User: The target is a phosphopantetheine-binding protein from Frankiaceae.

Target sequence: MTADDDQTSAVLTEINSLINEIVQKYGSPPVDVTMDTLFHSELELESIDLVTLGVMLAARYGDQVSMAEFLSDKDLADVIGLRVGQVVDYVVSRLDVATAVD

Starting nanobody, numbered sequentially: EVQLVESGGGLVQPGRSLTLSCAASGFTVSTANMGWYRQAPGKQRELVAAIVKDLPVYADSVKGRFTISRDNAKNSIYLQMNSLRPEDTALYYCAKIDYGRDSSGKFRIYDYWGQGTQVTVSS

Co-folded model of the target and the binder:
Amino acid sequence: MTADDDQTSAVLTEINSLINEIVQKYGSPPVDVTMDTLFHSELELESIDLVTLGVMLAARYGDQVSMAEFLSDKDLADVIGLRVGQVVDYVVSRLDVATAVD
Amino acid sequence: EVQLVESGGGLVQPGRSLTLSCAASGFTVSTANMGWYRQAPGKQRELVAAIVKDLPVYADSVKGRFTISRDNAKNSIYLQMNSLRPEDTALYYCAKIDYGRDSSGKFRIYDYWGQGTQVTVSS
């Protein structure tokens, strides 16, 4: 395992926890997500739930993580097919930029 | 059409409390994503608290000290700020957070916010 795999795994674990806060609000049991899990078809999450996740991510990681910026170049088909791993990779990329100079 | 009016700011000493209020018109707060942003001089606006589908979310810097709440009868949201610190000094904005597609089909987050209310924490 590499250092990048460790950071990706940590961010995935955190995003899984945030998703479970969302699904528990709907009365659903907790889920285990992977990098390949689909937000729309597998988790049955709507556009408002992506807003919820985006607000939660900004609160957790800071405003350098912005779902608006992440989604700005995506069309409807891209969003319907959005995988959890795409959000994980986005978050990791924004954390690396924020810490590029130690 | 969408209007947000913040109030309740002021000058307070460290360790004291304030409650901010936000009166909304043009929409129903109970069905909206609502939040509080703050902006200190020379810094970017940052999200400090939000309610999305009745789920409150907080920035790490304010967790345990700030509480966001909603009064649906008054179409208003509040921010209870306890144990205030000098670093909480900022202009505080109430926000309605929409998510949707623009005319070109791209997803955007649309924030509506008021003029803000100043909170100054100083000895």
């Amino acid at each position: 395992m590499t250092a990048d795999d460790d950071q990706t795994s940590a961010v995935l674990t955190e995003i899984n926890s945030l998703i479970n806060e969302i699904v528990q609000k709907y009365g659903s049991p907790p889920v285990d997500v992977t990098m390949d899990t689909l937000f729309h078809s597998e988790l049955e999450l709507e556009s408002i739930d992506l807003v919820t996740l985006g607000v939660m991510l900004a609160a957790r990681y800071g405003d350098q993580v912005s779902m608006a910026e992440f989604l700005s170049d995506k069309d409807l088909a891209d969003v319907i097919g959005l995988r959890v791993g795409q959000v994980v990779d986005y978050v990791v990329s924004r954390l690396d930029v924020a810490t590029a100079v130690d | 059409e969408v209007q947000l009016v913040e109030s309740g700011g002021g000058l307070v000493q460290p360790g004291r409390s304030l409650t901010l209020s936000c009166a909304a018109s043009g929409f129903t707060v109970s069905t909206a994503n609502m939040g509080w942003y703050r902006q200190a001089p020379g810094k970017q606006r940052e999200l400090v608290a939000a309610i999305v589908k009745d789920l409150p979310v907080y920035a790490d810097s304010v967790k345990g000290r700030f509480t966001i709440s909603r009064d649906n009868a008054k179409n208003s949201i509040y921010l209870q700020m306890n144990s205030l610190r000098p670093e909480d000094t900022a202009l505080y904005y109430c926000a309605k957070i929409d998510y949707g597609r623009d005319s070109s089909g791209k997803f955007r987050i649309y924030d509506y916010w008021g003029q803000g209310t100043q909170v100054t924490v100083s000895s």

Reply: Every structure and outcome here is a computed prediction, not a measurement.

User: The binder's Lys106, in CDR3, rests against target Asp73 and hydrogen-bonds to its backbone. Is K106Q predicted to strengthen or weaken binding?

Reply: Predicted to weaken it, so the starting design remains the running best. The variant has no reliable modelled placement on the target, which leaves the cause open.

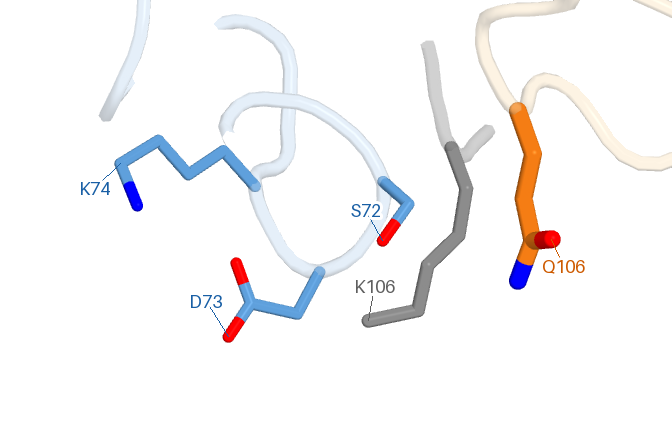
K106Q near target Ser72, Asp73 and Lys74, with the old side chain gray, the new one orange and target residues blue. These views use one predicted model apiece and draw its polar contacts as dashes; the description keeps to bonds found in a majority of the models.

User: In CDR1, Asn33 contacts target Ile48. Would N33R be expected to raise or lower binding?

Reply: Lower it, most likely. The complex is too uncertain to read contacts from, but a long, charged arginine may fit poorly beside that hydrophobic side chain.

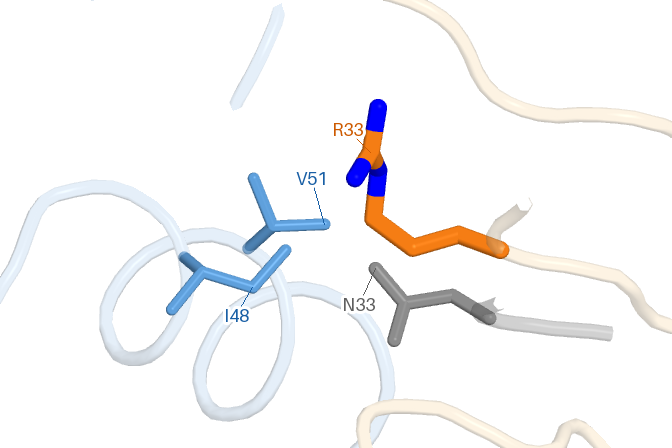
N33R beside target Ile48 and Val51.

User: Asp54 in CDR2 has a backbone hydrogen bond with target Lys25. Where does D54K land relative to the running best?

Reply: Below it, with no dependable predicted arrangement. A positive charge near the target's lysine may be unfavorable.

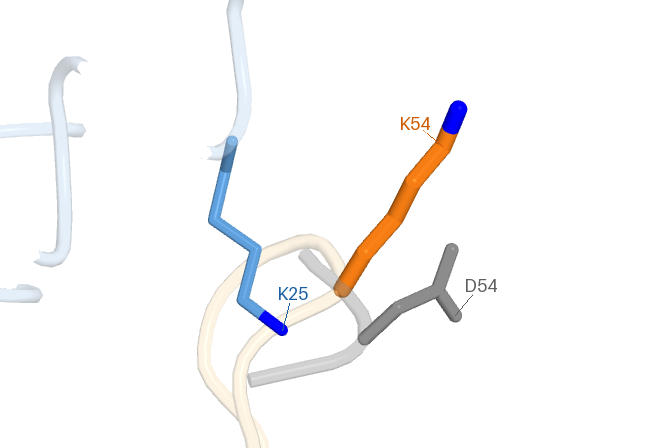
D54K beside target Lys25.

User: And D54W, at that same contact with target Lys25: good idea or bad idea?

Reply: Bad idea; predicted binding drops, and the geometry is again uncertain. Since neutral tryptophan also loses, repulsion cannot explain both rounds. Aspartate's small size or negative charge may suit this loop.

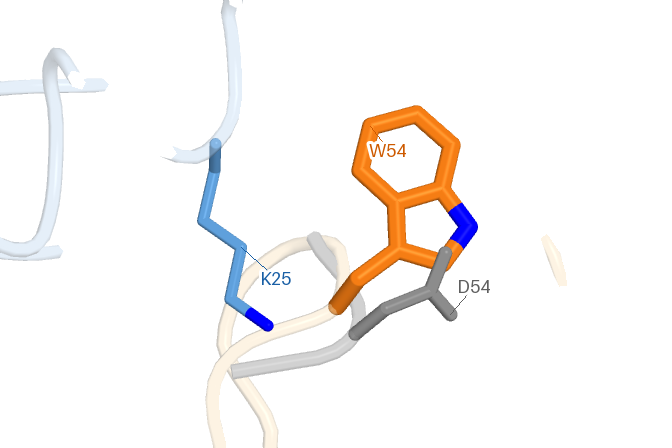
D54W beside target Lys25.

User: Arg101 in CDR3 lies against target Leu76. Does R101F reduce affinity?

Reply: No, predicted affinity increases greatly, and this becomes the running best. Phe101 keeps the contact with target Leu76 and adds Asp75 and Val79. A nonpolar ring probably suits the leucine and valine better than a charged group does.

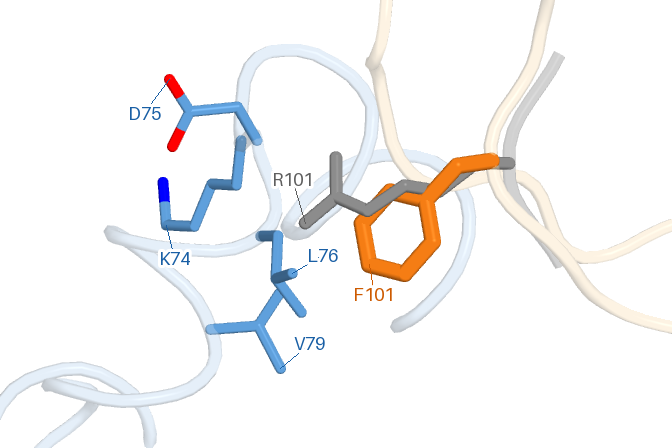
R101F among target Lys74, Asp75, Leu76 and Val79.

User: Lys53 in CDR2 touches target Tyr26 and Ile48, hydrogen-bonds to that tyrosine and forms a salt bridge with target Asp49. Is K53A predicted to strengthen or weaken binding?

Reply: Predicted to strengthen it, so the swap is kept. Ala53 only grazes target Lys25, Ile48 and Thr52. Lysine's polar bonds may not repay the cost of confining its flexible chain and stripping away water.

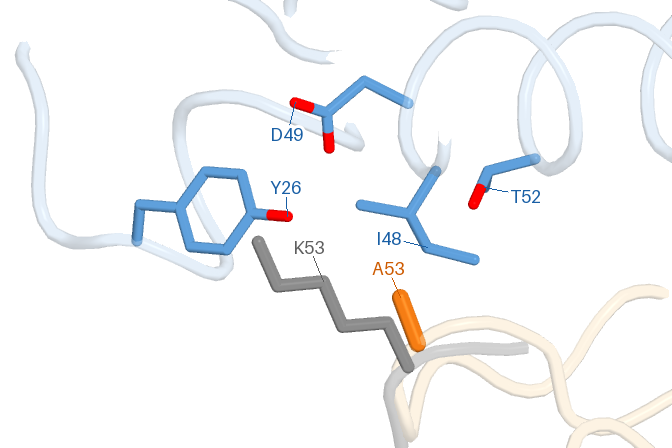
K53A near target Tyr26, Ile48, Asp49 and Thr52.

User: Phe107 in CDR3 now contacts target Ser47, Val51, Leu71 and Val79, with a backbone hydrogen bond to Lys74. Where does F107V land?

Reply: Far below the running best in the predictions. Valine retains only the backbone bond and target Leu71, while binder Phe101 loses target Asp75 and Val79. Valine is probably too short to fill this hydrophobic patch.

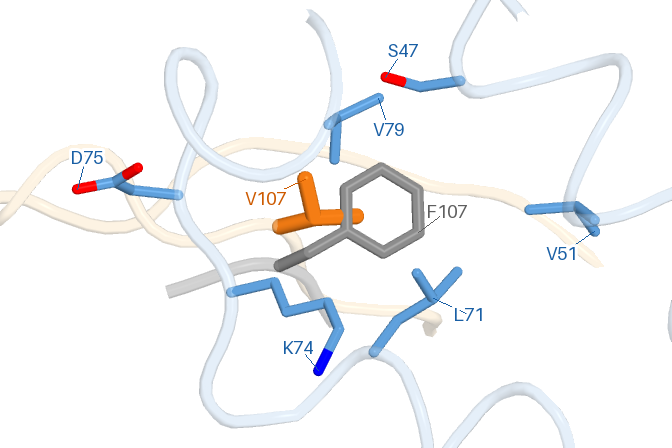
F107V among target Ser47, Val51, Leu71, Lys74, Asp75 and Val79.

User: Pro56 in CDR2 makes no lasting target contact. Is P56E a good or bad idea?

Reply: Neither, really. Predicted binding holds steady, and proline stays. Glutamate finds no consistent partner either, which may explain the tolerance, though binder Leu55 shifts from target Met56 to Lys25.

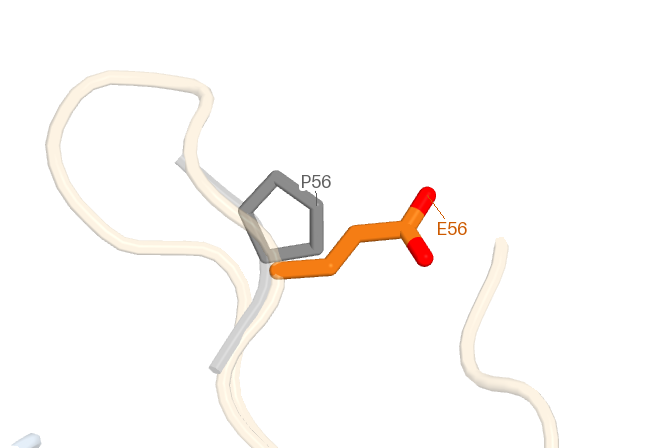
P56E, with no target residue near enough to draw.

User: Binder Asn33 now just brushes target Ile48. Does N33D reduce affinity?

Reply: Yes, predicted affinity falls sharply. Aspartate makes the same light contact, but binder Leu55 loses target Met56, and binder Phe107 loses target Ser47 and Val51. Together with the arginine result, this suggests that either charge is unwelcome here.

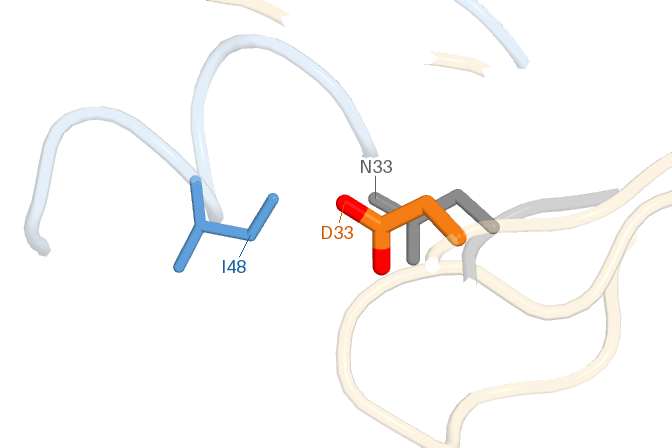
N33D beside target Ile48.

User: Val57 in CDR2 sits against target Val55 and Met56. Would V57F be expected to raise or lower binding?

Reply: Lower it, most likely by a lot. The ring keeps both contacts and adds target Thr52, but binder Leu47 loses target Ala58 and Ala59, and binder Val52 loses target Val55. The extra bulk probably disturbs neighboring packing.

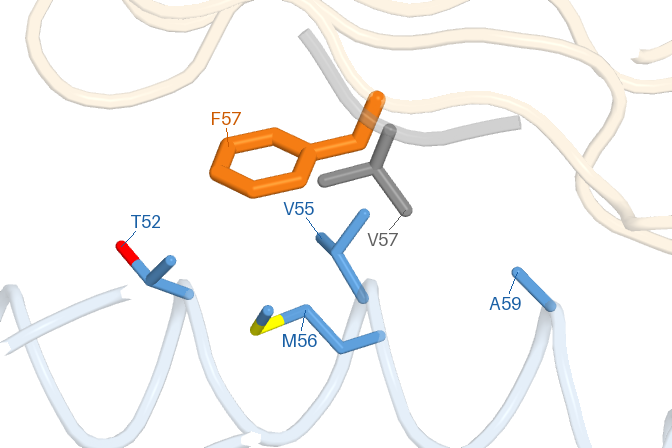
V57F near target Thr52, Val55, Met56 and Ala59.

User: Asp111 in CDR3 has no persistent contact with the target. Where does D111Y land?

Reply: Above the running best in the predictions, so it is carried forward. Tyr111 has no stable target partner either, so contacts do not explain the gain. An effect on the loop's shape is one possibility.

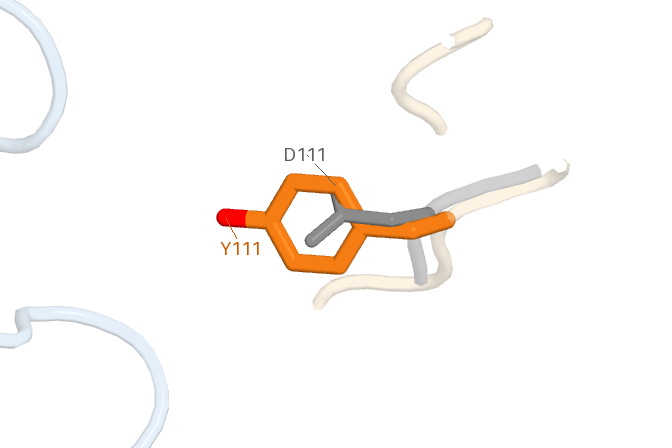
D111Y, with no target residue within drawing range.

User: Binder Phe107 still spans target Ser47, Val51, Leu71 and Val79. F107L: good idea or bad idea?

Reply: Bad idea; predicted binding drops steeply. Leucine keeps most contacts and the backbone bond to target Lys74, but misses target Val51, and binder Phe101 loses target Val79. As with valine, hydrophobicity alone seems insufficient without the ring's size and flat shape.

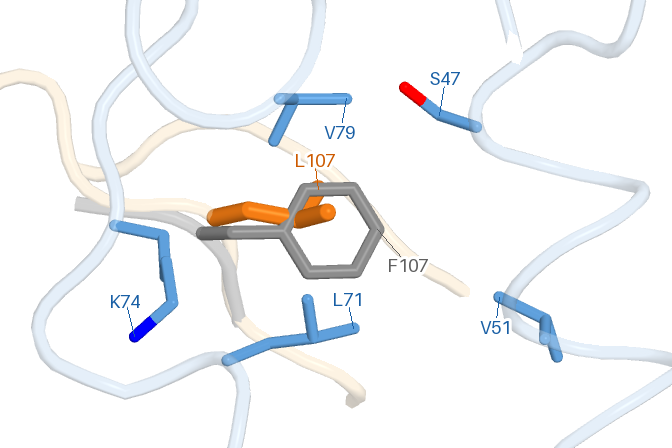
F107L among target Ser47, Val51, Leu71, Lys74 and Val79.

User: Ile109 in CDR3 meets target Val51, Met67 and Ala68. Does I109M reduce affinity?

Reply: No, predicted affinity seems steady, and isoleucine stays. Methionine touches only target Ala68, and binder Phe107 loses target Ser47, Val51 and Val79. A flexible nonpolar chain may be an adequate substitute, but the contacts do not explain why these losses are tolerated.

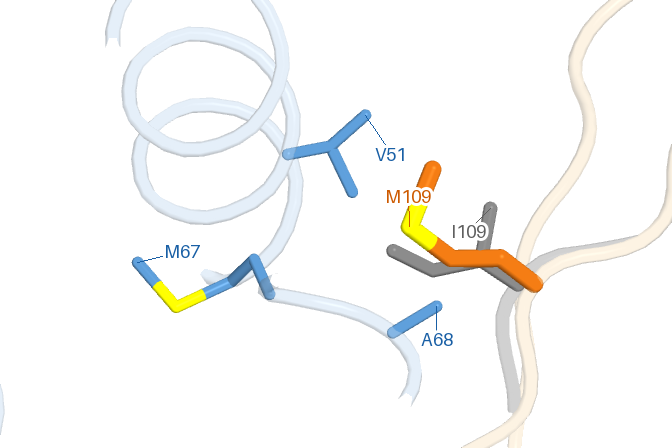
I109M near target Val51, Met67 and Ala68.

User: Is I109Y, at that same patch, predicted to strengthen or weaken binding?

Reply: Predicted to weaken it. Tyrosine keeps isoleucine's partners, while binder Leu47 loses target Ala58 and binder Phe107 loses target Ser47 and Val79. A rigid ring with a polar tip may be harder to accommodate than methionine.

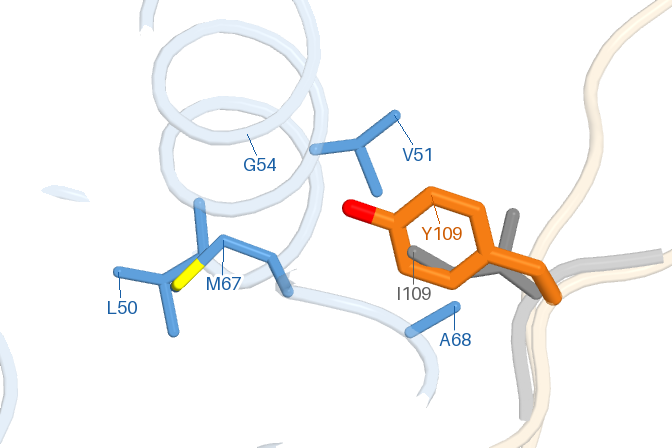
I109Y among target Leu50, Val51, Gly54, Met67 and Ala68.

User: Binder Ala53 lightly touches target Lys25, Ile48 and Thr52. Would A53E be expected to raise or lower binding?

Reply: Neither; predicted binding is about unchanged, so alanine stays. Glutamate presses against those residues and hydrogen-bonds to target Tyr26 and Thr52, but also meets the like-charged target Asp49. Repulsion and lost hydration may offset the new bonds.

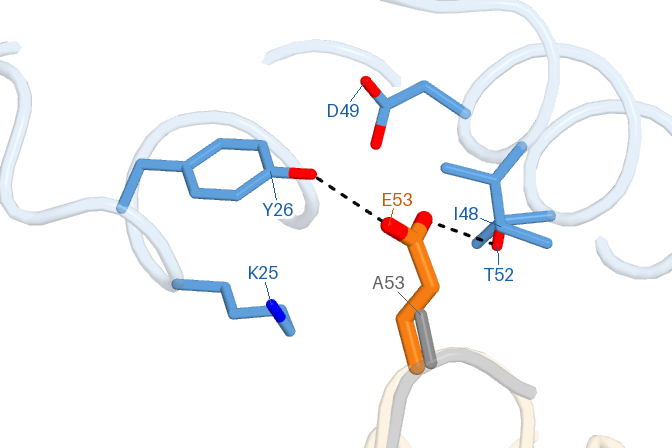
A53E among target Lys25, Tyr26, Ile48, Asp49 and Thr52.

User: Binder Lys106 still leans on target Asp73. Where does K106Y land?

Reply: On par in the predictions, and lysine stays. Tyrosine contacts target Asp73 and Lys74, and binder Asp60 gains target Arg60. Positive charge seems dispensable here. Lysine and tyrosine may offer more packing surface than glutamine, though that swap comes in a different background.

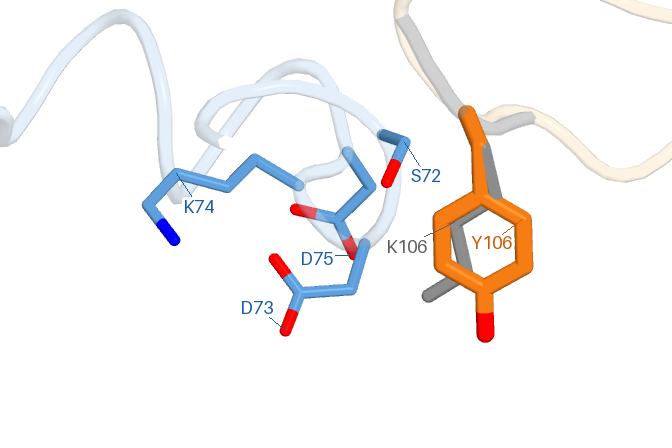
K106Y near target Ser72, Asp73, Lys74 and Asp75.

User: Tyr99 in CDR3 covers target Ser47, Ile48 and Val51. Is Y99A a good or bad idea?

Reply: Bad idea; predicted binding drops. Alanine only skims target Val51, which binder Phe107 no longer reaches, and binder Leu55 loses target Met56. Removing the ring probably leaves this helix face poorly covered.

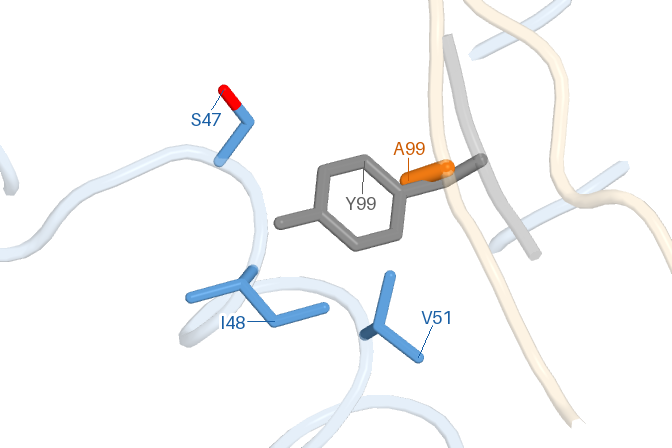
Y99A beside target Ser47, Ile48 and Val51.

User: Which design ranks best overall?

Reply: The one carrying R101F, K53A and D111Y, which ranks far above the start and has a confidently predicted interface.

Its sequence: EVQLVESGGGLVQPGRSLTLSCAASGFTVSTANMGWYRQAPGKQRELVAAIVADLPVYADSVKGRFTISRDNAKNSIYLQMNSLRPEDTALYYCAKIDYGFDSSGKFRIYYYWGQGTQVTVSS

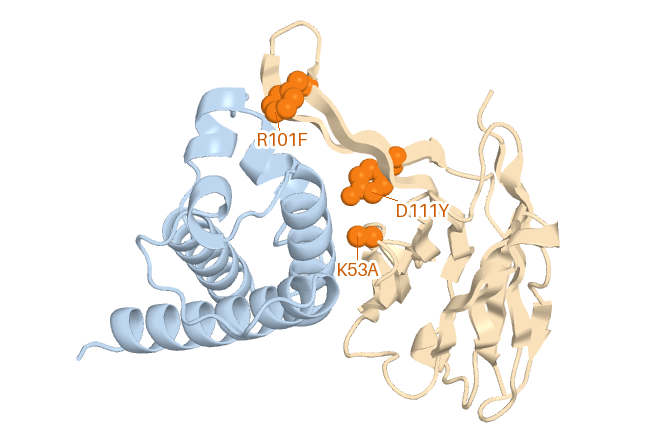
The final complex, with the target pale blue, the binder pale orange and the side chains changed from the start as orange spheres.

User: What does this target want from a binder?

Reply: The predictions favor well-fitted hydrophobic packing on its helices, led by CDR3 aromatics. Binder Phe107 spans target Val51, Leu71 and Val79 and bonds to the backbone of Lys74. Binder Phe101 covers target Leu76 and Val79, and binder Tyr99 covers target Ser47, Ile48 and Val51.

Aliphatic side chains are favored nearby: isoleucine or methionine at binder position 109, by target Ala68, and valine at binder position 57, against target Val55 and Met56. Binder Leu47, Val52 and Leu55 line that same helix. Elsewhere on the binder, the predictions prefer alanine or glutamate over lysine at 53, aspartate at 54 and tyrosine at 111, the last for unclear reasons.

They disfavor shrinking the binder's rings at 99 or 107, adding rings at 57 or 109, a charge at 33, lysine or tryptophan at 54, and glutamine at 106.